An arginine on one strand of the target, an ASC-1-like (ASCH) protein from Actinomycetes, meets two strands of a 72-residue minibinder at once, touching a leucine on the first and forming a salt bridge with a glutamate on the second. Nearby, the binder's first strand pairs with a target strand through backbone hydrogen bonds.

Target sequence: MNLYRRYFDLVAAGRKSIEVRVQYPKLRRLKAGDHIRFTCGRDSVLTRVKRVSRYSSFEKMFDAEGPSKVDPDSPRDQQLINIRRIYGPEKEALGVLAIEISLVSSADPDL

Starting binder: GRPLTRSELRFAARLARRLVEEFGGGVLMIITRDRVVWEVVPPQPFSPEELRRVRARMAEAEAAVERRRRAQ

Modelled complex:
């Protein structure tokens, strides 16, 4: 299964309100009011960042935010396994970002 | 810097589609008022060689956006 396609579909349906990343330097200034455009295949959706919260681990992030906000169709322990497979422990040690997003009206699909 | 224009955002979106076509994964474009930052989302963990190639192509795409902005 393509895990990114799964997450993309959840965002596009408005069912995933928390996007999870590790704190790469280029993400340190991400803040409310910024936008994230997700692109998967030929499909794209635009979201607005409502909040960025930082945690020392994926476990603390899931406990604080609620795993259903990241993936309503997957239990916490499976989500933890999946995200750690994506990033690995060295990336987790950079810090974990919970990015609350909402879909943007597509009055201008180029934004 | 100055706010991003619609034309610049469309150009960046086209580059994102090309990256996705090349790698098969996904791309997030993080759009602030005045810049675009790319984040690759792989469908599976990349090998070290794949990661180097993806990072190089992302850097090329970011540079292309900057060149377009400065030409205006």
């Amino acid at each position: 299964m393509n895990l990114y396609r799964r997450y993309f579909d959840l965002v596009a349906a408005g069912r995933k309100s928390i996007e999870v990343r590790v704190q790469y330097p280029k993400l340190r200034r991400l803040k409310a009011g910024d936008h994230i455009r997700f692109t998967c295949g030929r499909d794209s959706v635009l979201t607005r960042v409502k909040r960025v919260s930082r945690y020392s681990s994926f476990e603390k992030m899931f406990d604080a935010e609620g795993p259903s906000k990241v993936d309503p169709d997957s239990p916490r322990d499976q989500q933890l396994i999946n995200i750690r497979r994506i990033y690995g422990p060295e990336k987790e040690a950079l810090g974990v970002l919970a990015i609350e997003i909402s879909l943007v009206s597509s009055a201008d699909p180029d934004l | 810097g100055r706010p991003l224009t619609r034309s610049e955002l469309r150009f960046a979106a086209r580059l994102a589609r090309r990256l996705v076509e090349e790698f098969g994964g996904g791309v997030l474009m993080i759009i602030t008022r005045d810049r675009v930052v790319w984040e690759v989302v792989p469908p599976q963990p990349f090998s070290p060689e794949e990661l180097r190639r993806v990072r190089a192509r992302m850097a090329e795409a970011e540079a292309a956006v900057e060149r377009r902005r400065r030409a205006q």

Every structure and outcome here comes from computation, and none from experiment. Each variant is made from the parent, the best design so far, and its mutations are carried forward only if it improves on that parent.

## Positions 10 and 40

Binder Arg10 forms a salt bridge with target Asp110, while binder Val40 has no steady partner. Will the target be bound less tightly after Arg10→Asn + Val40→Trp? No, about equally tightly, the prediction says. Neither new residue keeps a steady contact, and the salt bridges of binder Arg6 to target Asp108 and binder Glu39 to target Lys26 also go. Such charge pairs may add little when water competes for them.

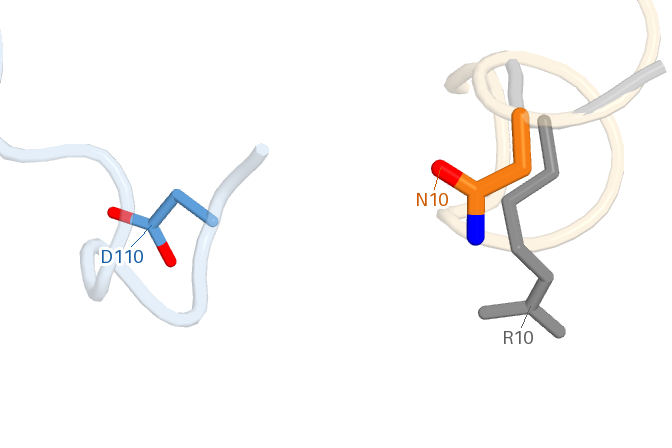
Arg10→Asn beside target Asp110, with the old side chain gray, the new one orange and the target blue. Throughout, dashed lines are the polar contacts of just the one model drawn; the text follows the consensus of the predictions, so the two can differ.

## Position 38

Binder Trp38, on the second strand, makes a backbone hydrogen bond to target Lys26. Tell me, does the Trp38→Glu variant gain or lose affinity? It loses predicted affinity. The complex cannot be modelled reliably, so contacts offer no explanation, though the large ring may help hold the strand in place.

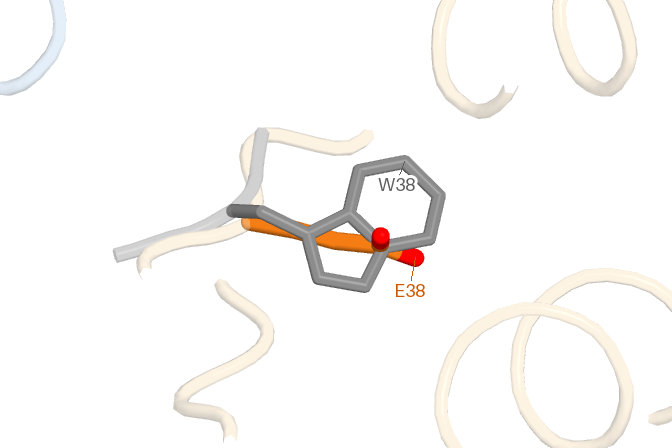
Trp38→Glu in close-up.

## Position 32

Binder Thr32, on the first strand, touches only target Asp34. Is the effect of Thr32→Met on affinity positive, negative, or null? The predicted effect is positive and large, and this variant becomes the parent. Methionine keeps that contact and reaches target Leu27, Arg29 and Leu30. Its long, flexible, nonpolar side chain probably covers a patch that threonine is too short to reach.

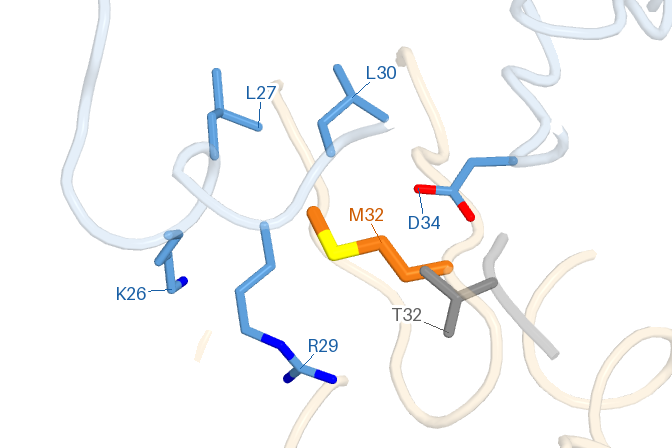
Thr32→Met among target Lys26, Leu27, Arg29, Leu30 and Asp34.

## Position 42

Binder Pro42 sits in a loop with no lasting target contact. Would Pro42→Asp leave the binder binding any differently from the parent? No, essentially no differently in the prediction. Aspartate meets target Tyr4 and its neighbors gain contacts, but binder Leu28 loses target Tyr4, and binder Ile30 loses target Leu27 and Ile36. The gains and losses may cancel.

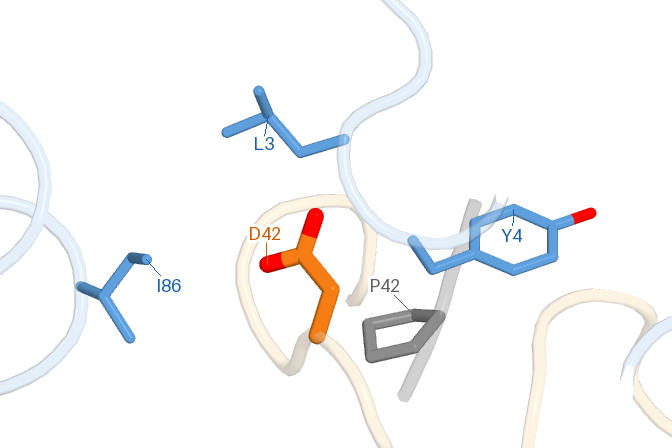
Pro42→Asp near target Leu3, Tyr4 and Ile86, with the old binder laid onto the new pose.

## Position 6

Binder Arg6, in the first helix, pairs its charge with target Asp108. Will the target be held less tightly after Arg6→Ile? No, the computed binding is about as tight. Isoleucine gives up the salt bridge and leans on target Leu111, apparently an even trade.

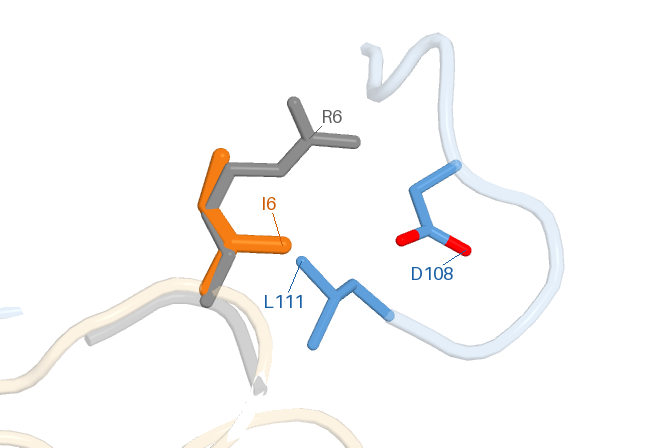
Arg6→Ile with target Asp108 and Leu111.

## Position 34

The binder's own Asp34, in the loop between its strands, forms a salt bridge with target Arg29. Does Asp34→Val gain or lose affinity? It is predicted to lose a great deal. No dependable pose emerges, so the cause is uncertain: valine cannot pair with the arginine, and it may also suit the turn poorly.

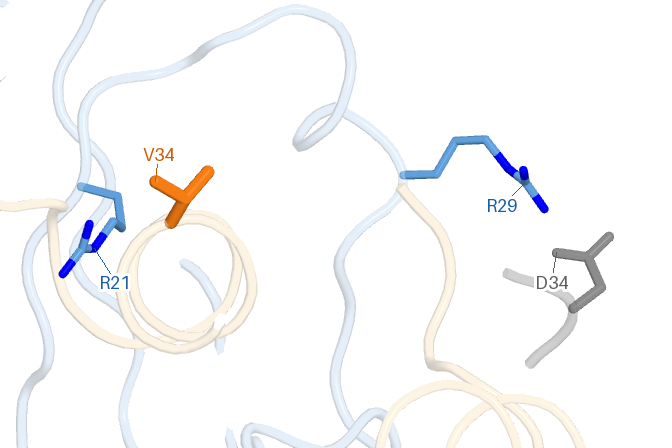
Asp34→Val laid onto the parent's pose, with target Arg21 and Arg29.

## Position 41

Binder Val41, just past the second strand, rests against target Tyr4. Is the effect of Val41→Ile positive, negative, or null? Essentially null for predicted affinity. Isoleucine touches the same tyrosine and nothing more, so its extra carbon seems to find no new surface.

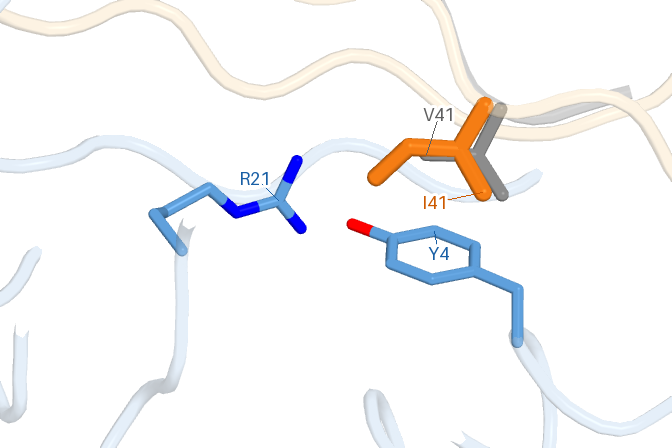
Val41→Ile beside target Tyr4 and Arg21.

## Positions 9 and 41

Binder Leu9 lies against target Leu111, and binder Val41 against target Tyr4. Would Leu9→Asn + Val41→Ile bind any differently from the parent? Yes, more weakly, as modelled. Ile41 keeps its contact, but Asn9 has no steady partner and binder Arg6 loses its salt bridge. Since Val41→Ile alone changes little, the likely cause is the polar asparagine replacing a leucine in a nonpolar contact.

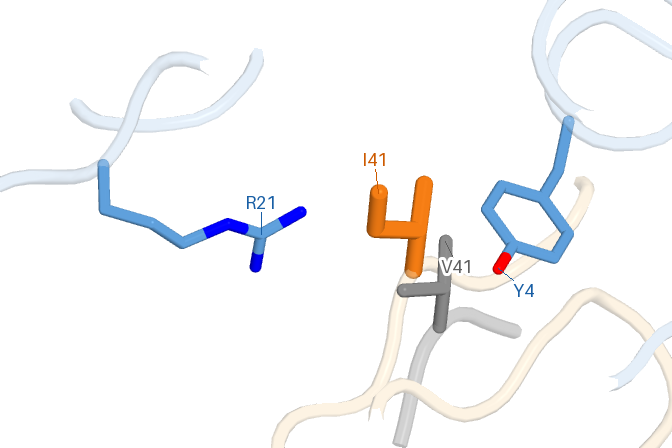
The Val41→Ile mutation of this pair, with target Tyr4 and Arg21.

## Positions 27 and 32

Binder Val27 pairs backbones with target Thr39, and binder Met32 covers target Leu27, Arg29, Leu30 and Asp34. Will the target be bound less tightly after Val27→Ile + Met32→Thr? Yes, less tightly in the prediction. Ile27 keeps the pairing and adds a backbone hydrogen bond to target Tyr4, but Thr32 reaches only target Asp34. Given the earlier comparison of threonine and methionine, the shorter side chain probably explains the loss.

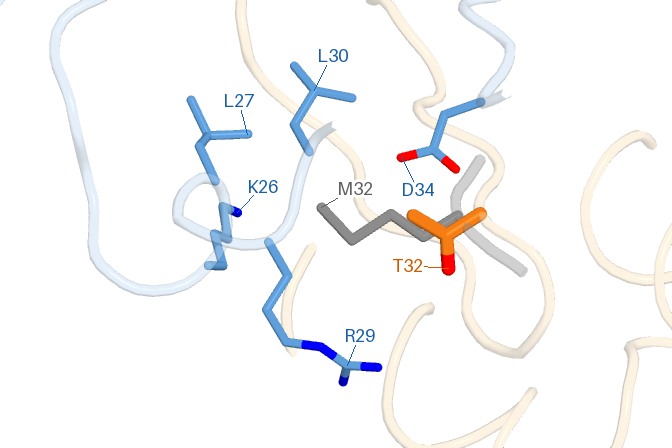
Met32→Thr with target Lys26, Leu27, Arg29, Leu30 and Asp34.

## Arginine at position 32

Binder Met32 touches two target leucines as well as target Arg29 and Asp34. Tell me whether Met32→Arg gains or loses affinity. It loses heavily in the calculation. The new arginine still meets target Arg29 and Asp34 but misses both leucines. Length alone is evidently not enough, and placing a positive charge beside target Arg29 probably adds repulsion.

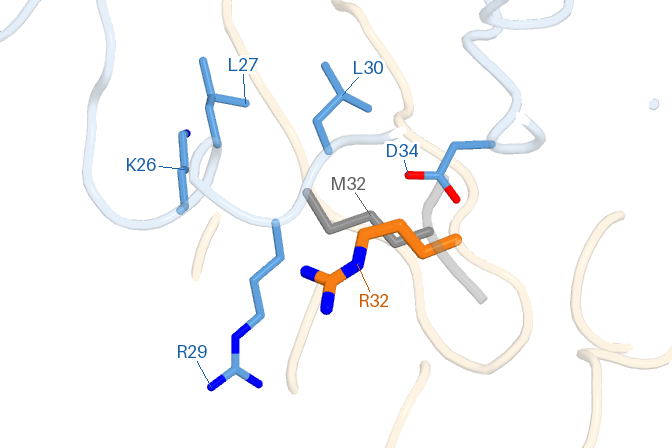
Met32→Arg with target Lys26, Leu27, Arg29, Leu30 and Asp34.

## Positions 25 and 46

Both binder positions lie in loops: Gly25 grazes target Tyr4, Cys40 and Gly41, and Phe46 has no steady target contact. Is the effect of Gly25→Ile + Phe46→Leu positive, negative, or null? Positive for predicted affinity, and both mutations enter the parent.

Ile25 only brushes target Thr39, and Leu46 finds no regular partner. Elsewhere, binder Val40 gains a backbone hydrogen bond to target Arg21, while binder Ile30 and Met32 lose target Leu27. These contacts do not clearly explain the gain, and neither mutation can be credited alone.

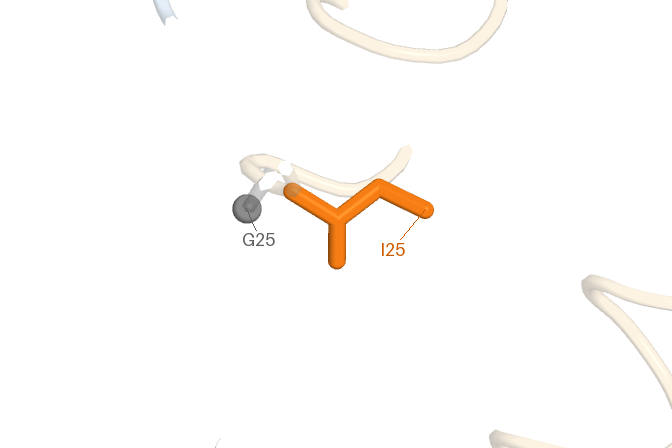
Gly25→Ile in close-up.

## Positions 28 and 41

Binder Leu28 nestles among target Glu19, Arg21, Ile36 and Phe38, and binder Val41 touches target Tyr4. Would Leu28→Phe + Val41→Ala change the binding? Yes, it is expected to be weaker. Ala41 still meets the tyrosine, but Phe28 loses target Glu19, and binder Ile30 loses target Ile36. The rigid ring may fit poorly, or alanine may bury too little surface; this pair cannot separate the two.

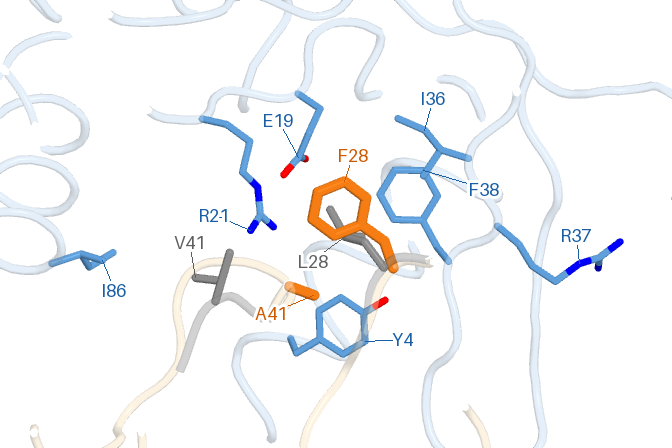
Leu28→Phe + Val41→Ala with target residues including Tyr4, Glu19, Arg21, Ile36 and Phe38.

## Positions 32 and 33

In this parent, binder Met32 contacts target Arg29, Leu30 and Asp34, and binder Arg33 just skims that aspartate. Will the target be bound less tightly after Met32→Arg + Arg33→Phe? Yes, far less tightly, by prediction. Phe33 stays marginal, while Arg32 loses target Leu30 and again brings like charge close to target Arg29. The single mutation suggests that Arg32 is enough to account for this.

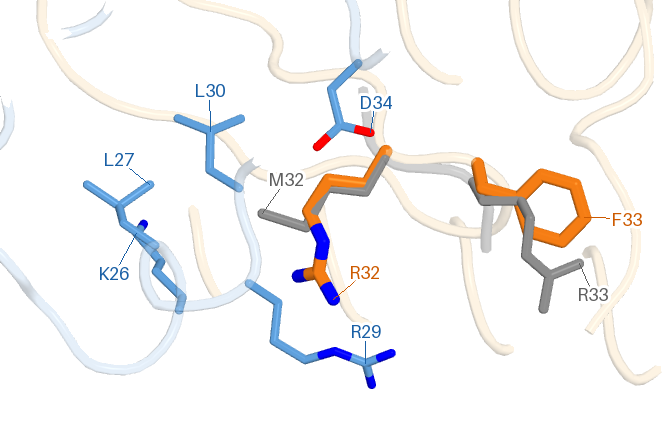
Met32→Arg + Arg33→Phe near target Lys26, Leu27, Arg29, Leu30 and Asp34.

## Positions 28 and 32

Binder Leu28 contacts target Glu19, Arg21, Ile36 and Phe38, while binder Met32 covers the patch around target Leu30. Does Leu28→Gln + Met32→Thr gain or lose affinity? Its computed affinity falls sharply. Gln28 hydrogen-bonds to the two charged residues and still touches the nonpolar pair, while Thr32 keeps only target Asp34. Threonine probably carries part of the loss, and glutamine's new bonds may not repay the cost of shedding its water.

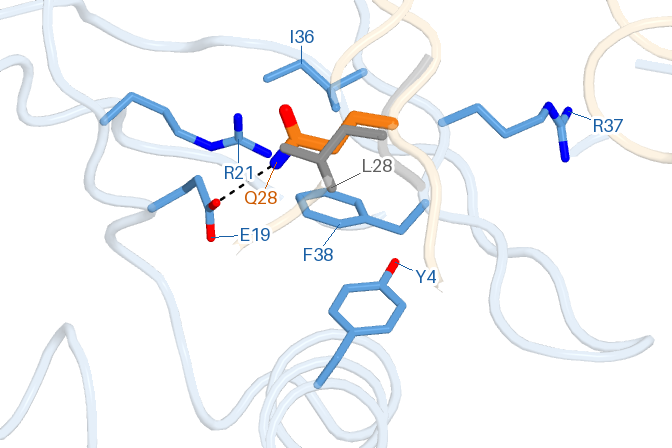
Leu28→Gln with target residues including Glu19, Arg21, Ile36 and Phe38.

## Tyrosine at position 32

Binder Met32 rests on target Arg29, Leu30 and Asp34. Is the effect of Met32→Tyr positive, negative, or null? About null in the prediction, so methionine stays. Tyrosine keeps all three contacts and adds a hydrogen bond to the backbone of target Lys26. The patch seems to accept different shapes, provided the side chain is large and uncharged.

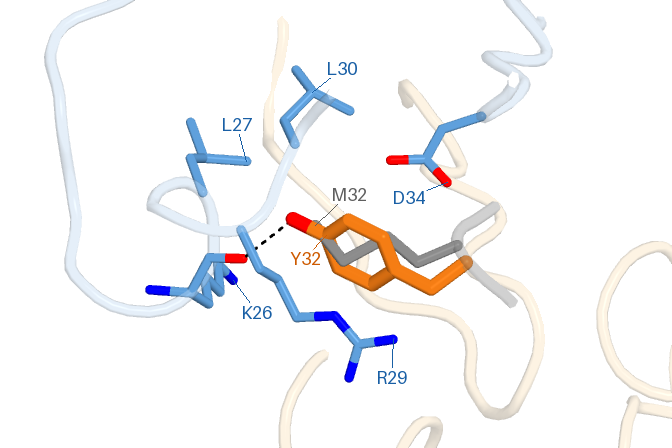
Met32→Tyr with target Lys26, Leu27, Arg29, Leu30 and Asp34.

## Alanine at position 42

Binder Pro42 now makes only glancing contact with target Ile86. Would Pro42→Ala bind any differently from the parent? Yes, more strongly as modelled, and the mutation is carried forward. Alanine settles against target Leu3, Tyr4 and Tyr7. Binder Val41 gains a backbone hydrogen bond to target Arg21, and binder Pro45 reaches target Tyr4. Removing proline may free the loop to approach this helix, but aspartate brought no gain in an earlier parent, so being small and nonpolar probably matters too.

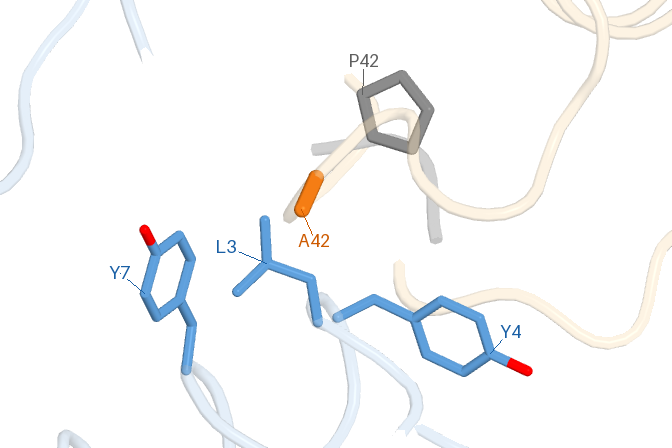
Pro42→Ala with target Leu3, Tyr4 and Tyr7, the old binder laid onto the new pose.

## Positions 25 and 38

Binder Ile25 lightly brushes target Tyr4, Thr39, Cys40 and Gly41, and binder Trp38 has its backbone hydrogen bond to target Lys26. Will the target be held less tightly after Ile25→Phe + Trp38→Glu? Yes, predicted binding is much weaker. Phe25 has no steady contact, Glu38 hardly reaches target Arg29, and the binder shifts, breaking the pairing of its Val27 with target Thr39. Trp38→Glu, unfavorable alone, probably contributes, but the share of Phe25 is unknown.

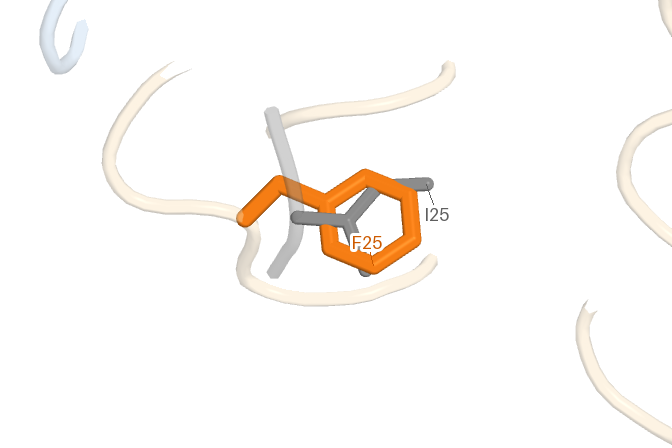
Ile25→Phe, with the old binder laid onto the new pose.

## Leucine at position 41

Binder Val41 touches target Tyr4 and makes a backbone hydrogen bond to target Arg21. Tell me, does Val41→Leu gain or lose affinity? It gains predicted affinity and becomes the parent. Leucine keeps both interactions and adds target Tyr7, Phe8 and Phe38. It branches farther from the backbone than valine or isoleucine, which probably lets it enter this aromatic cluster. Isoleucine was tried with Pro42 still present, however, so the altered loop may also help.

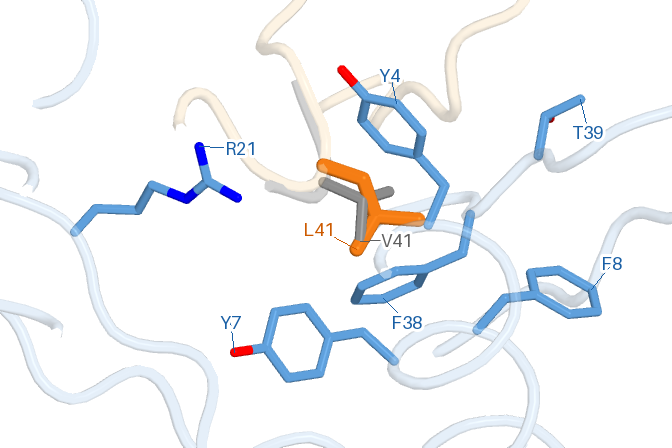
Val41→Leu with target Tyr4, Tyr7, Phe8, Arg21, Phe38 and Thr39.

## Position 29

Binder Met29 pairs backbones with target Arg37 and also lies against it. Is the effect of Met29→Tyr positive, negative, or null? Negative for predicted affinity, so methionine stays. Tyrosine makes the same contacts, which leaves the loss unexplained.

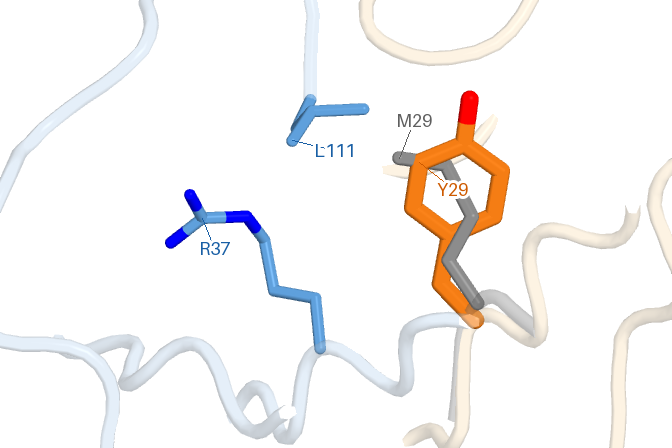
Met29→Tyr with target Arg37 and Leu111.

## What this target wants

The best design overall carries Gly25→Ile + Thr32→Met + Val41→Leu + Pro42→Ala + Phe46→Leu. It is predicted to bind far better than the start, with a confidently modelled interface.

Its sequence: GRPLTRSELRFAARLARRLVEEFGIGVLMIIMRDRVVWEVLAPQPLSPEELRRVRARMAEAEAAVERRRRAQ

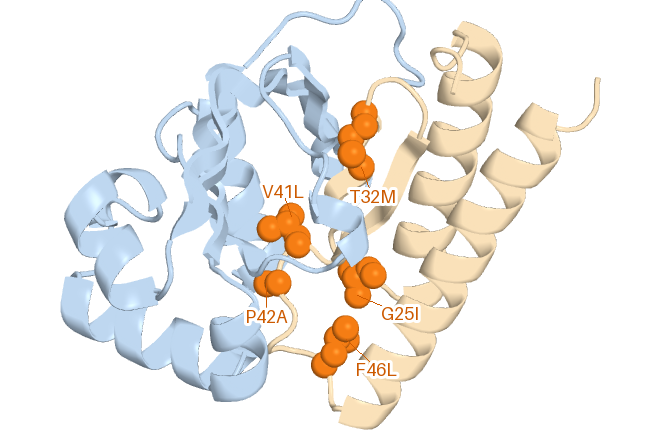
The whole final complex, with the target pale blue, the binder pale orange and the side chains that differ from the start as orange spheres.

The predictions favor a binder whose positions 27, 29 and 31 pair backbones with target Thr39, Arg37 and His35. Along that strand they favor Leu28 against target Ile36 and Phe38, methionine over tyrosine at 29, and a large uncharged side chain at 32, methionine or tyrosine, reaching target Leu30. Beyond the second strand, they favor leucine at 41 in the target's aromatic cluster and alanine at 42 against its helix. Binder Ile25 and Leu46 are supported only as a pair.

They also favor keeping binder Asp34 opposite target Arg29, Trp38 on the second strand and, probably, nonpolar Leu9 against target Leu111, while the salt bridges of binder Arg6 and Arg10 appear dispensable. They disfavor threonine or a positive charge at 32, valine at 34 and glutamate at 38, and they suggest caution with phenylalanine or glutamine at 28, although neither was tried alone.